Biochemist: The target is an FHA domain-containing protein from Agaricomycetes: MKAPVLVLLPLDDSFLYSEEITLPKSGHVKIGRSCGLATIPDDAHVYFDSEVLSRKHAEVWAKDGKIFIKDTESYNGTFVNGKRLSVEDKASEPCELNSGDFVEFGIDVLGEGGATVHRKISARVICEM

The starting antibody Fv, numbered sequentially along each chain, is: VH: EVQLQQSGAELVKPGASVKLSCTASGFSLLIHQVHWVKQRPEKGLEWIGRIIPVLQSIKYDPKFQDKATITADTSSNTAYLQLSSLTSEDTAVYYCAGAFSKGKLYWGQGTTLTVSS VL: DIQMTQSPASLSASVGETVTITCRASGNIKNRVAWYQQKQGKSPQLLVYNADRLADGVPSRFSGSGSGTQYSLKINSLQPEDFGSYYCQHVYRIPITFGGGTKLEIK

A model of the two together, with the target as the first chain:
Amino acid sequence: MKAPVLVLLPLDDSFLYSEEITLPKSGHVKIGRSCGLATIPDDAHVYFDSEVLSRKHAEVWAKDGKIFIKDTESYNGTFVNGKRLSVEDKASEPCELNSGDFVEFGIDVLGEGGATVHRKISARVICEM
Amino acid sequence: EVQLQQSGAELVKPGASVKLSCTASGFSLLIHQVHWVKQRPEKGLEWIGRIIPVLQSIKYDPKFQDKATITADTSSNTAYLQLSSLTSEDTAVYYCAGAFSKGKLYWGQGTTLTVSS
Amino acid sequence: DIQMTQSPASLSASVGETVTITCRASGNIKNRVAWYQQKQGKSPQLLVYNADRLADGVPSRFSGSGSGTQYSLKINSLQPEDFGSYYCQHVYRIPITFGGGTKLEIK
């Protein structure tokens, strides 16, 4: 029996390589900002190098043939199809993901002159059951 | 088992064009991305560009923007690299690679292109 | 564009020795460094990603380190199968670039 896979395809060059996330039968995969060399490597974490993500930003998991995401008290938010899942610093309820959805972690931060200083993470979702 | 099988060696004349292929098995190009890399024997590795077929998103190193055209055909699970206006500088081995985060990387076997009069 | 300057270009060592290969980036690449091994006639194989994470199946005698603009690949206790070419690569932003390579030969 093949484990469900969540694929995050980079949009707007917000990250380089697609994330292929194999979802375990139990437990959640955690999504957050990379802390450099202190980051614990394993299959239960996905890290992005973006200053606008919280270290504990979101979680994804599979249940009953579906894939879910929730915000885990992020400061700058988790968005599904443009809709923010919860207010700042509050965890969200689970949100089902379907192929073709898009997800954003954080918000763009603009510097003087209007140039983006920190880019949010934007991804197109593919769900493989 | 994941594999990338590249087309065979090519011998072509200067000024011509060539189209190299990279066929995936064990995974679908629809949801993955393919990178192309050039290697001349004494010059090391150069990234040409990549395609994400489902997004129709293609990026090139500027050095190759007027030389290379990357395409994909998801129905045949094949990515392509077309090289135009060939010169001796295009003589190289060309690799395709399927790349993901967390150290997941699959390379094709390489295609040798020789541009000679 | 970010350039990777790799040194040394060639290196001779004996089985059992420890060697270090270095790469300097022209700008901060935030540990987005990969290291590859390439044996003659073969495609490159990933050894290290994110500066210090070993790829699956890579022996623990390989290690990566560094931060900012300076990165290294260390090979402890060289084995006969370790001779070949080594490349660093930044994967921080497009365009992706490789170091010039290091040819590791048996002494």

How does it sit?

Structural biologist: All structures and binding outcomes here are computed, not measured. VH Q33, H35 and A99 and VL V91, I94 and I96 gather around target L16 and Y17. VH CDR3 runs along target S18 to E20, while VH CDR2 covers target L9 to D13.

Biochemist: Suppose we swap in VH I52A and VL D52N. Is that an upgrade?

Structural biologist: No, a large predicted downgrade. VH I52 originally rests against target P10, and VL D52 grazes target L37. The mutant has no reliable pose, so lost hydrophobic packing is only a possible cause.

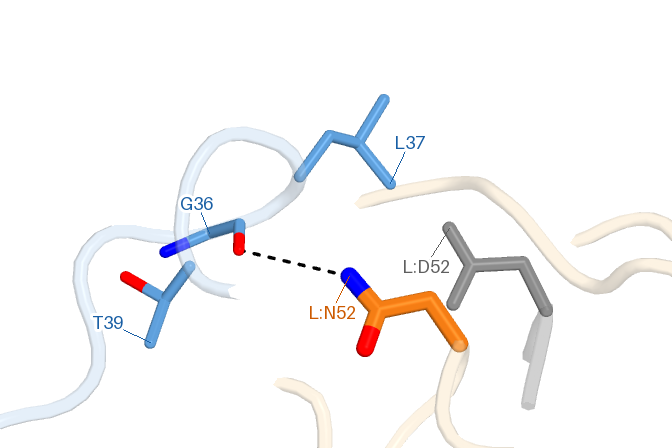
VL D52N near target G36, L37 and T39, with the old side chain gray, the new orange and target residues blue. These views use one predicted model apiece and draw its polar contacts as dashes; the text follows the consensus of the predictions, so the two can differ.

Biochemist: Would VH I52T with VH F100M be expected to bind less well?

Structural biologist: Yes, it is predicted to bind much less well. The original residues meet target P10 and E20, respectively, and the mutant cannot be placed confidently. Both mutants so far lose VH I52, which suggests it matters, though neither isolates it.

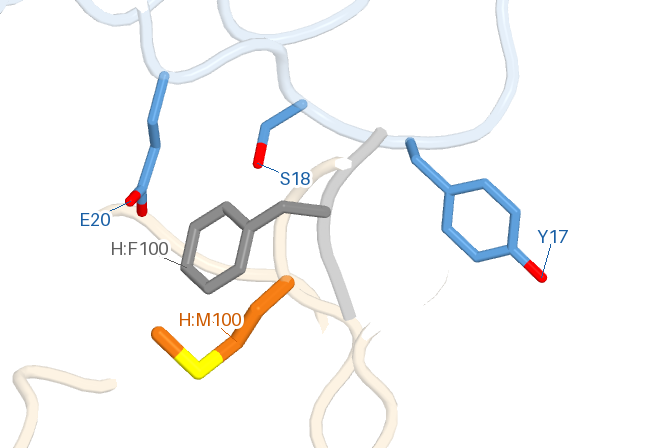
VH F100M beside target Y17, S18 and E20.

Biochemist: What would you expect VH P53A to do to binding?

Structural biologist: It is predicted to strengthen it, so this becomes the template, the design that further mutations build on. Neither residue steadily contacts the target, and VH S101 loses hydrogen bonds to target S18 and E19. The contacts don't explain the gain.

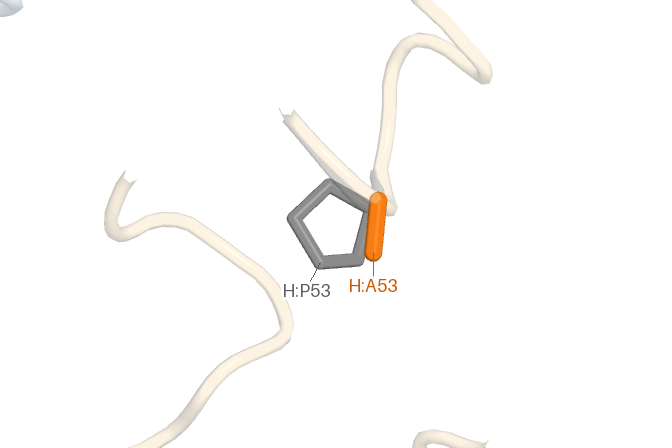
VH P53A, with no target residue close enough to draw.

Biochemist: Any predicted binding benefit from VH S101Y with VL N31G and R53N?

Structural biologist: None, they are a severe predicted liability. In the template, VH S101 lies against target E19, while VL N31 and R53 skim the target's L37 to P41 stretch. No trustworthy pose emerges. Tyrosine may be too bulky, but any of the three could be responsible.

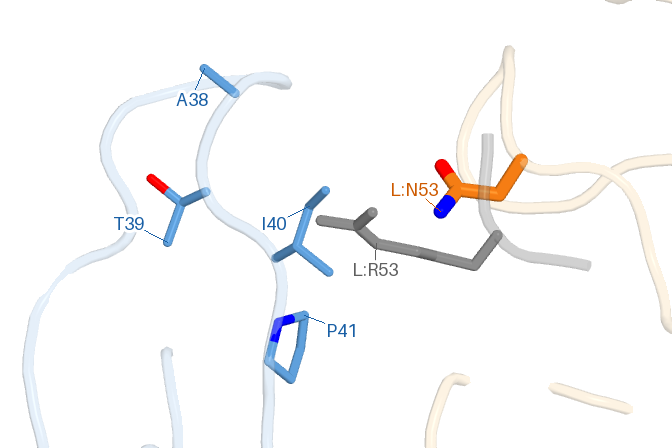
VL R53N beside target A38, T39, I40 and P41.

Biochemist: Would swapping in VH F100Y and VL R32Y be an upgrade?

Structural biologist: No, a steep computed downgrade. The old residues only brush target E20 and D49, respectively, and the mutant's placement is uncertain. Removing a positive charge near target D49 might contribute.

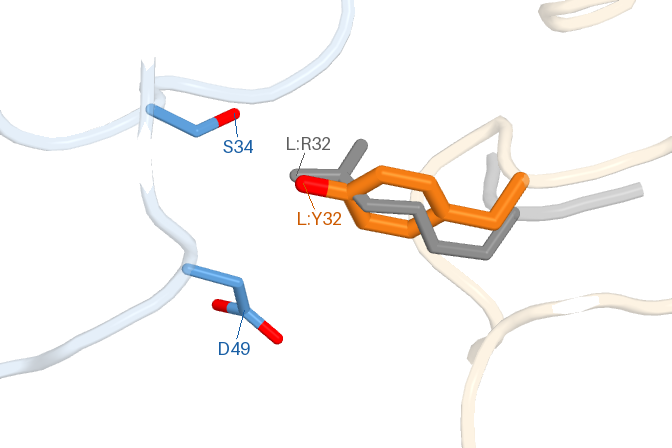
VL R32Y near target S34 and D49.

Biochemist: Is VL V33L predicted to bind less well than the template?

Structural biologist: No, comparable binding is expected, and the template stays. Neither side chain keeps contact with the target. VH I31 picks up packing against target I126, and VH S101 a hydrogen bond to target E19, without evident benefit.

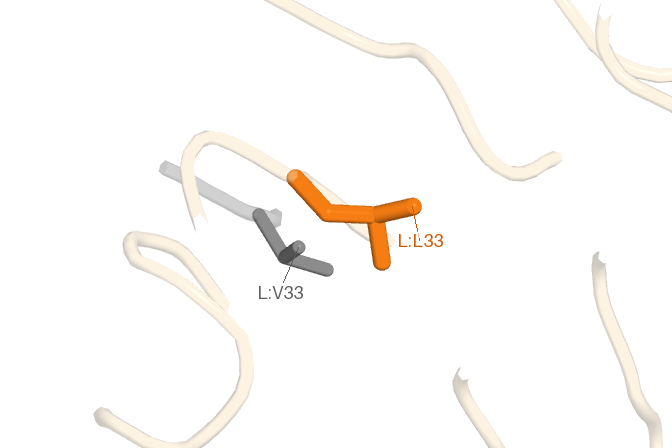
VL V33L, with no target residue near enough to show.

Biochemist: What do you expect from VH F100M plus VH K102R?

Structural biologist: Stronger binding is predicted, and both enter the template. VH M100 packs against target S18 and E20, where phenylalanine only grazed E20. At VH 102, light contacts shift from target D42 and H45 to E19, H45 and V46. VH S101 also regains its backbone pairing with target S18. Flexible methionine may help the loop settle, and arginine suits the acidic surroundings, but their contributions can't be separated.

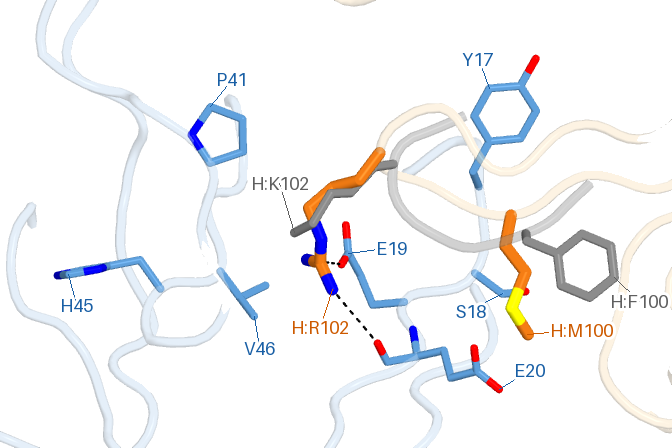
VH F100M and K102R with target Y17 to E20, P41, H45 and V46.

Biochemist: Any benefit from VH I31L and S101Q with VL I96F?

Structural biologist: None, a modelled liability. VH 31 trades packing against target V7 and I126 for a backbone hydrogen bond to target S18. VH Q101 leans on target E20, losing serine's bonds to S18 and E19, and VL 96 loosens its contact with target L16. The whole pose shifts, and despite new hydrogen bonds elsewhere, VH I52 leaves target P10 and VH K59 loses its salt bridge to target D13.

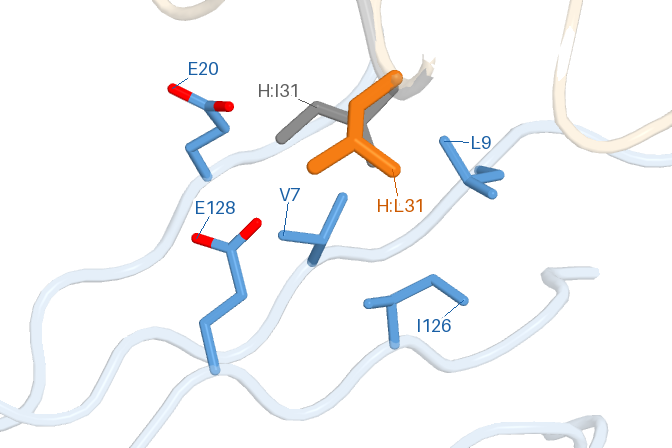
VH I31L among target V7, L9, E20, I126 and E128.

Biochemist: Suppose VH S101R goes in alone. An upgrade?

Structural biologist: No, a major predicted downgrade, with no dependable pose. Serine hydrogen-bonds to the backbone of target S18 and to target E19. Arginine looks attractive beside glutamates, but this position seems to need a small residue that fits close to the target's backbone.

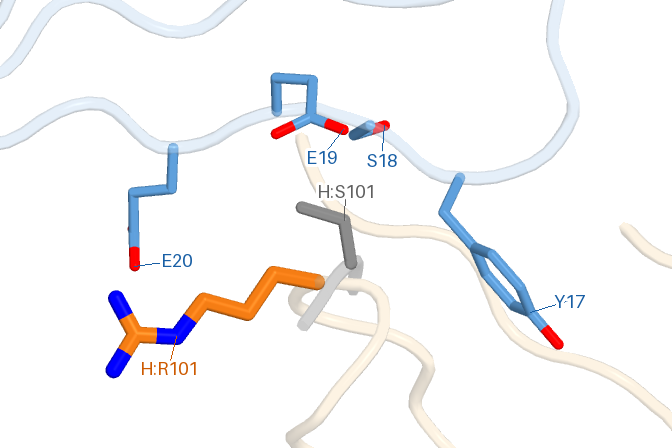
VH S101R alongside target Y17, S18, E19 and E20.

Biochemist: Would VL R32K with R53N be expected to bind less well than the template?

Structural biologist: No, better binding is predicted, and the template takes both. VL 32 still brushes target D49, and VL 53 still rests on target P41, so the contacts offer no clear reason. Evidently VL R53N is tolerable here, despite the earlier triple mutant.

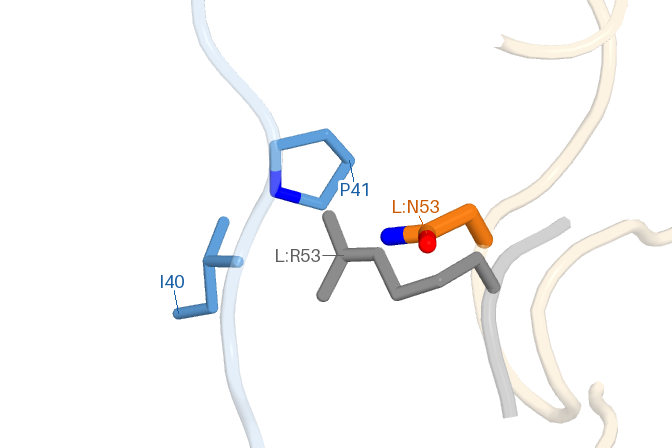
VL R53N next to target I40 and P41.

Biochemist: What is VL I94F expected to do to binding strength, if anything?

Structural biologist: It is predicted to weaken it. Phenylalanine keeps isoleucine's contact with target L16 and also reaches target D13. That extra contact doesn't explain the loss.

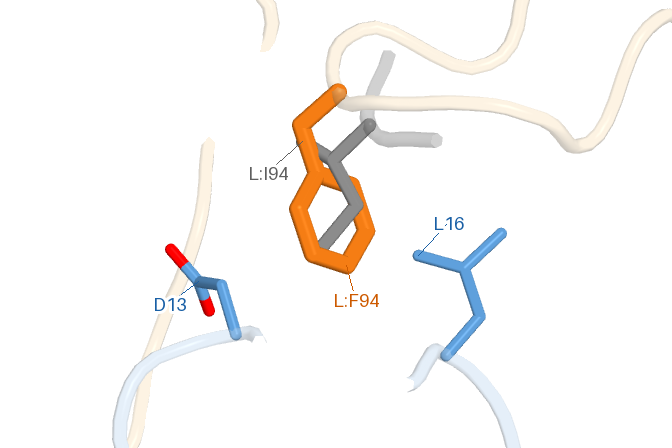
VL I94F beside target D13 and L16.

Biochemist: Any benefit from VH A99L with VL D52N?

Structural biologist: None, the pair is a predicted liability. VL 52 has no steady contact either way. VH L99 adds target L16 to alanine's contact with Y17, but VH Q33 stops packing against target Y17, VH M100 against target S18, and VH I31 against target I126. Leucine may crowd its neighbours.

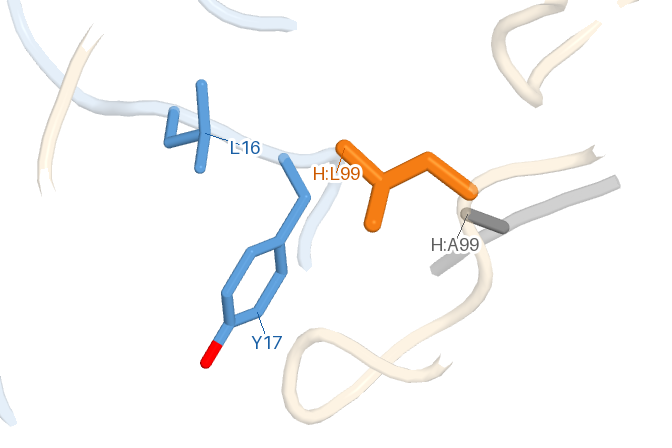
VH A99L beside target L16 and Y17.

Biochemist: Suppose we combine VH V54A with VL D52N and I94F. Is that an upgrade?

Structural biologist: Yes, a predicted upgrade, and all three join the template. VH 54 still grazes target L9, VL 52 stays off the target, and VL F94 again adds target D13 to L16. VH Q33 gains a hydrogen bond to target S18. Since VL I94F alone was unfavourable, its companions presumably offset or alter its effect.

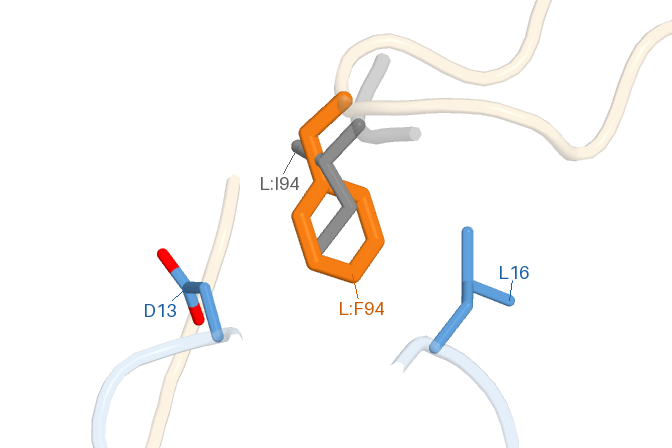
VL I94F with target D13 and L16.

Biochemist: Would VL K30R with VL V91M be expected to bind less well?

Structural biologist: Yes, its predicted binding is far weaker. VL R30 turns a faint contact with target D49 into a salt bridge, but VL M91 keeps only Y17 of valine's target L16 and Y17 pair. VH Q33 loses its bond to target S18, and VH M100 its packing against target S18 and E20. A peripheral salt bridge apparently can't repay a disturbed centre.

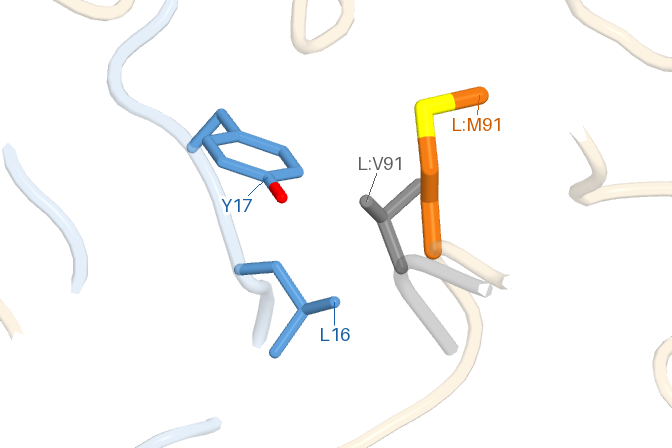
VL V91M near target L16 and Y17.

Biochemist: How would you expect VH A99L with VL N31Y and A55E to affect binding?

Structural biologist: They are predicted to weaken it. VL Y31 lies against target G36 and L37, where asparagine skimmed L37, and VL 55 remains out of contact. VH L99 keeps target Y17, but VH Q33 loses target Y17 and S18. Both VH A99L mutants separate VH Q33 from that tyrosine, which supports crowding without proving it.

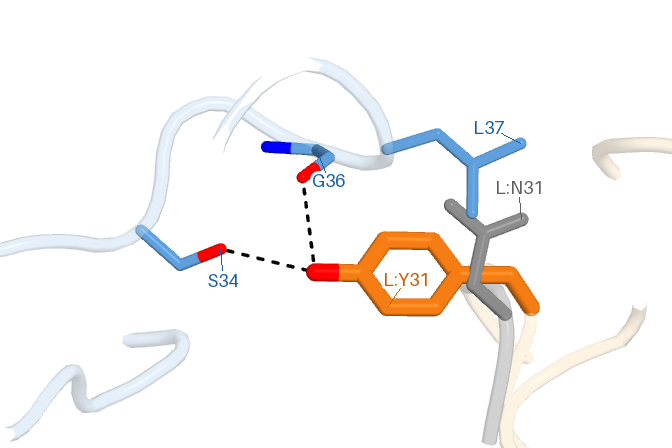
VL N31Y near target S34, G36 and L37.

Biochemist: Any benefit from VH S101T with VL V91A and Y92F?

Structural biologist: None, a heavy computed liability. VH T101 merely brushes target S18 to E20, without serine's hydrogen bonds. VL A91 keeps target Y17 but loses L16, and VL F92 loses tyrosine's faint touch on that leucine. Threonine may be too bulky and alanine too short, though neither is tested alone.

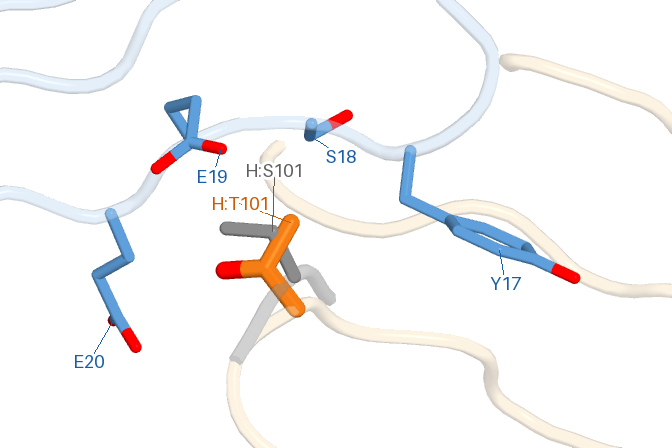
VH S101T alongside target Y17, S18, E19 and E20.

Biochemist: Which design comes out best overall?

Structural biologist: The one carrying VH P53A, V54A, F100M and K102R with VL R32K, D52N, R53N and I94F. It has a confidently modelled interface and is predicted to bind far better than the start: VH: EVQLQQSGAELVKPGASVKLSCTASGFSLLIHQVHWVKQRPEKGLEWIGRIIAALQSIKYDPKFQDKATITADTSSNTAYLQLSSLTSEDTAVYYCAGAMSRGKLYWGQGTTLTVSS VL: DIQMTQSPASLSASVGETVTITCRASGNIKNKVAWYQQKQGKSPQLLVYNANNLADGVPSRFSGSGSGTQYSLKINSLQPEDFGSYYCQHVYRFPITFGGGTKLEIK

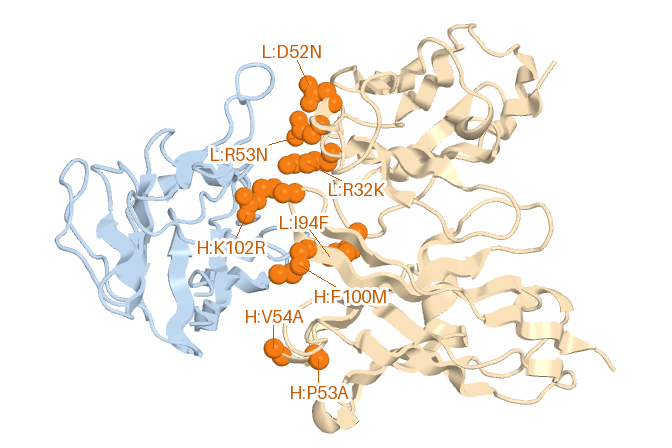
The final complex, with the target pale blue, the binder pale orange and side chains that differ from the start as orange spheres.

Biochemist: So what does this target want from a binder?

Structural biologist: The predictions favor a close fit around target L16 to E20. That means small VH A99 and polar VH Q33 at target Y17, with compact hydrophobic VL V91 and I96 at target L16. VH S101 hydrogen-bonds to target S18 and E19, flexible VH M100 packs beside it, and positive VH R102 and K104 pair with target E19 and E20.

Around that centre, they favor keeping aliphatic VH I31 on target V7 and I126, VH I52 on target P10 and VH L55 on target L9 and L11, with VH K59 bridging to target D13.

They disfavor replacing VH S101, enlarging VH A99, shrinking VH I52 or resizing VL V91, although among these only VH S101R is tested alone. Extra contacts at the edge appear not to help when central ones are lost.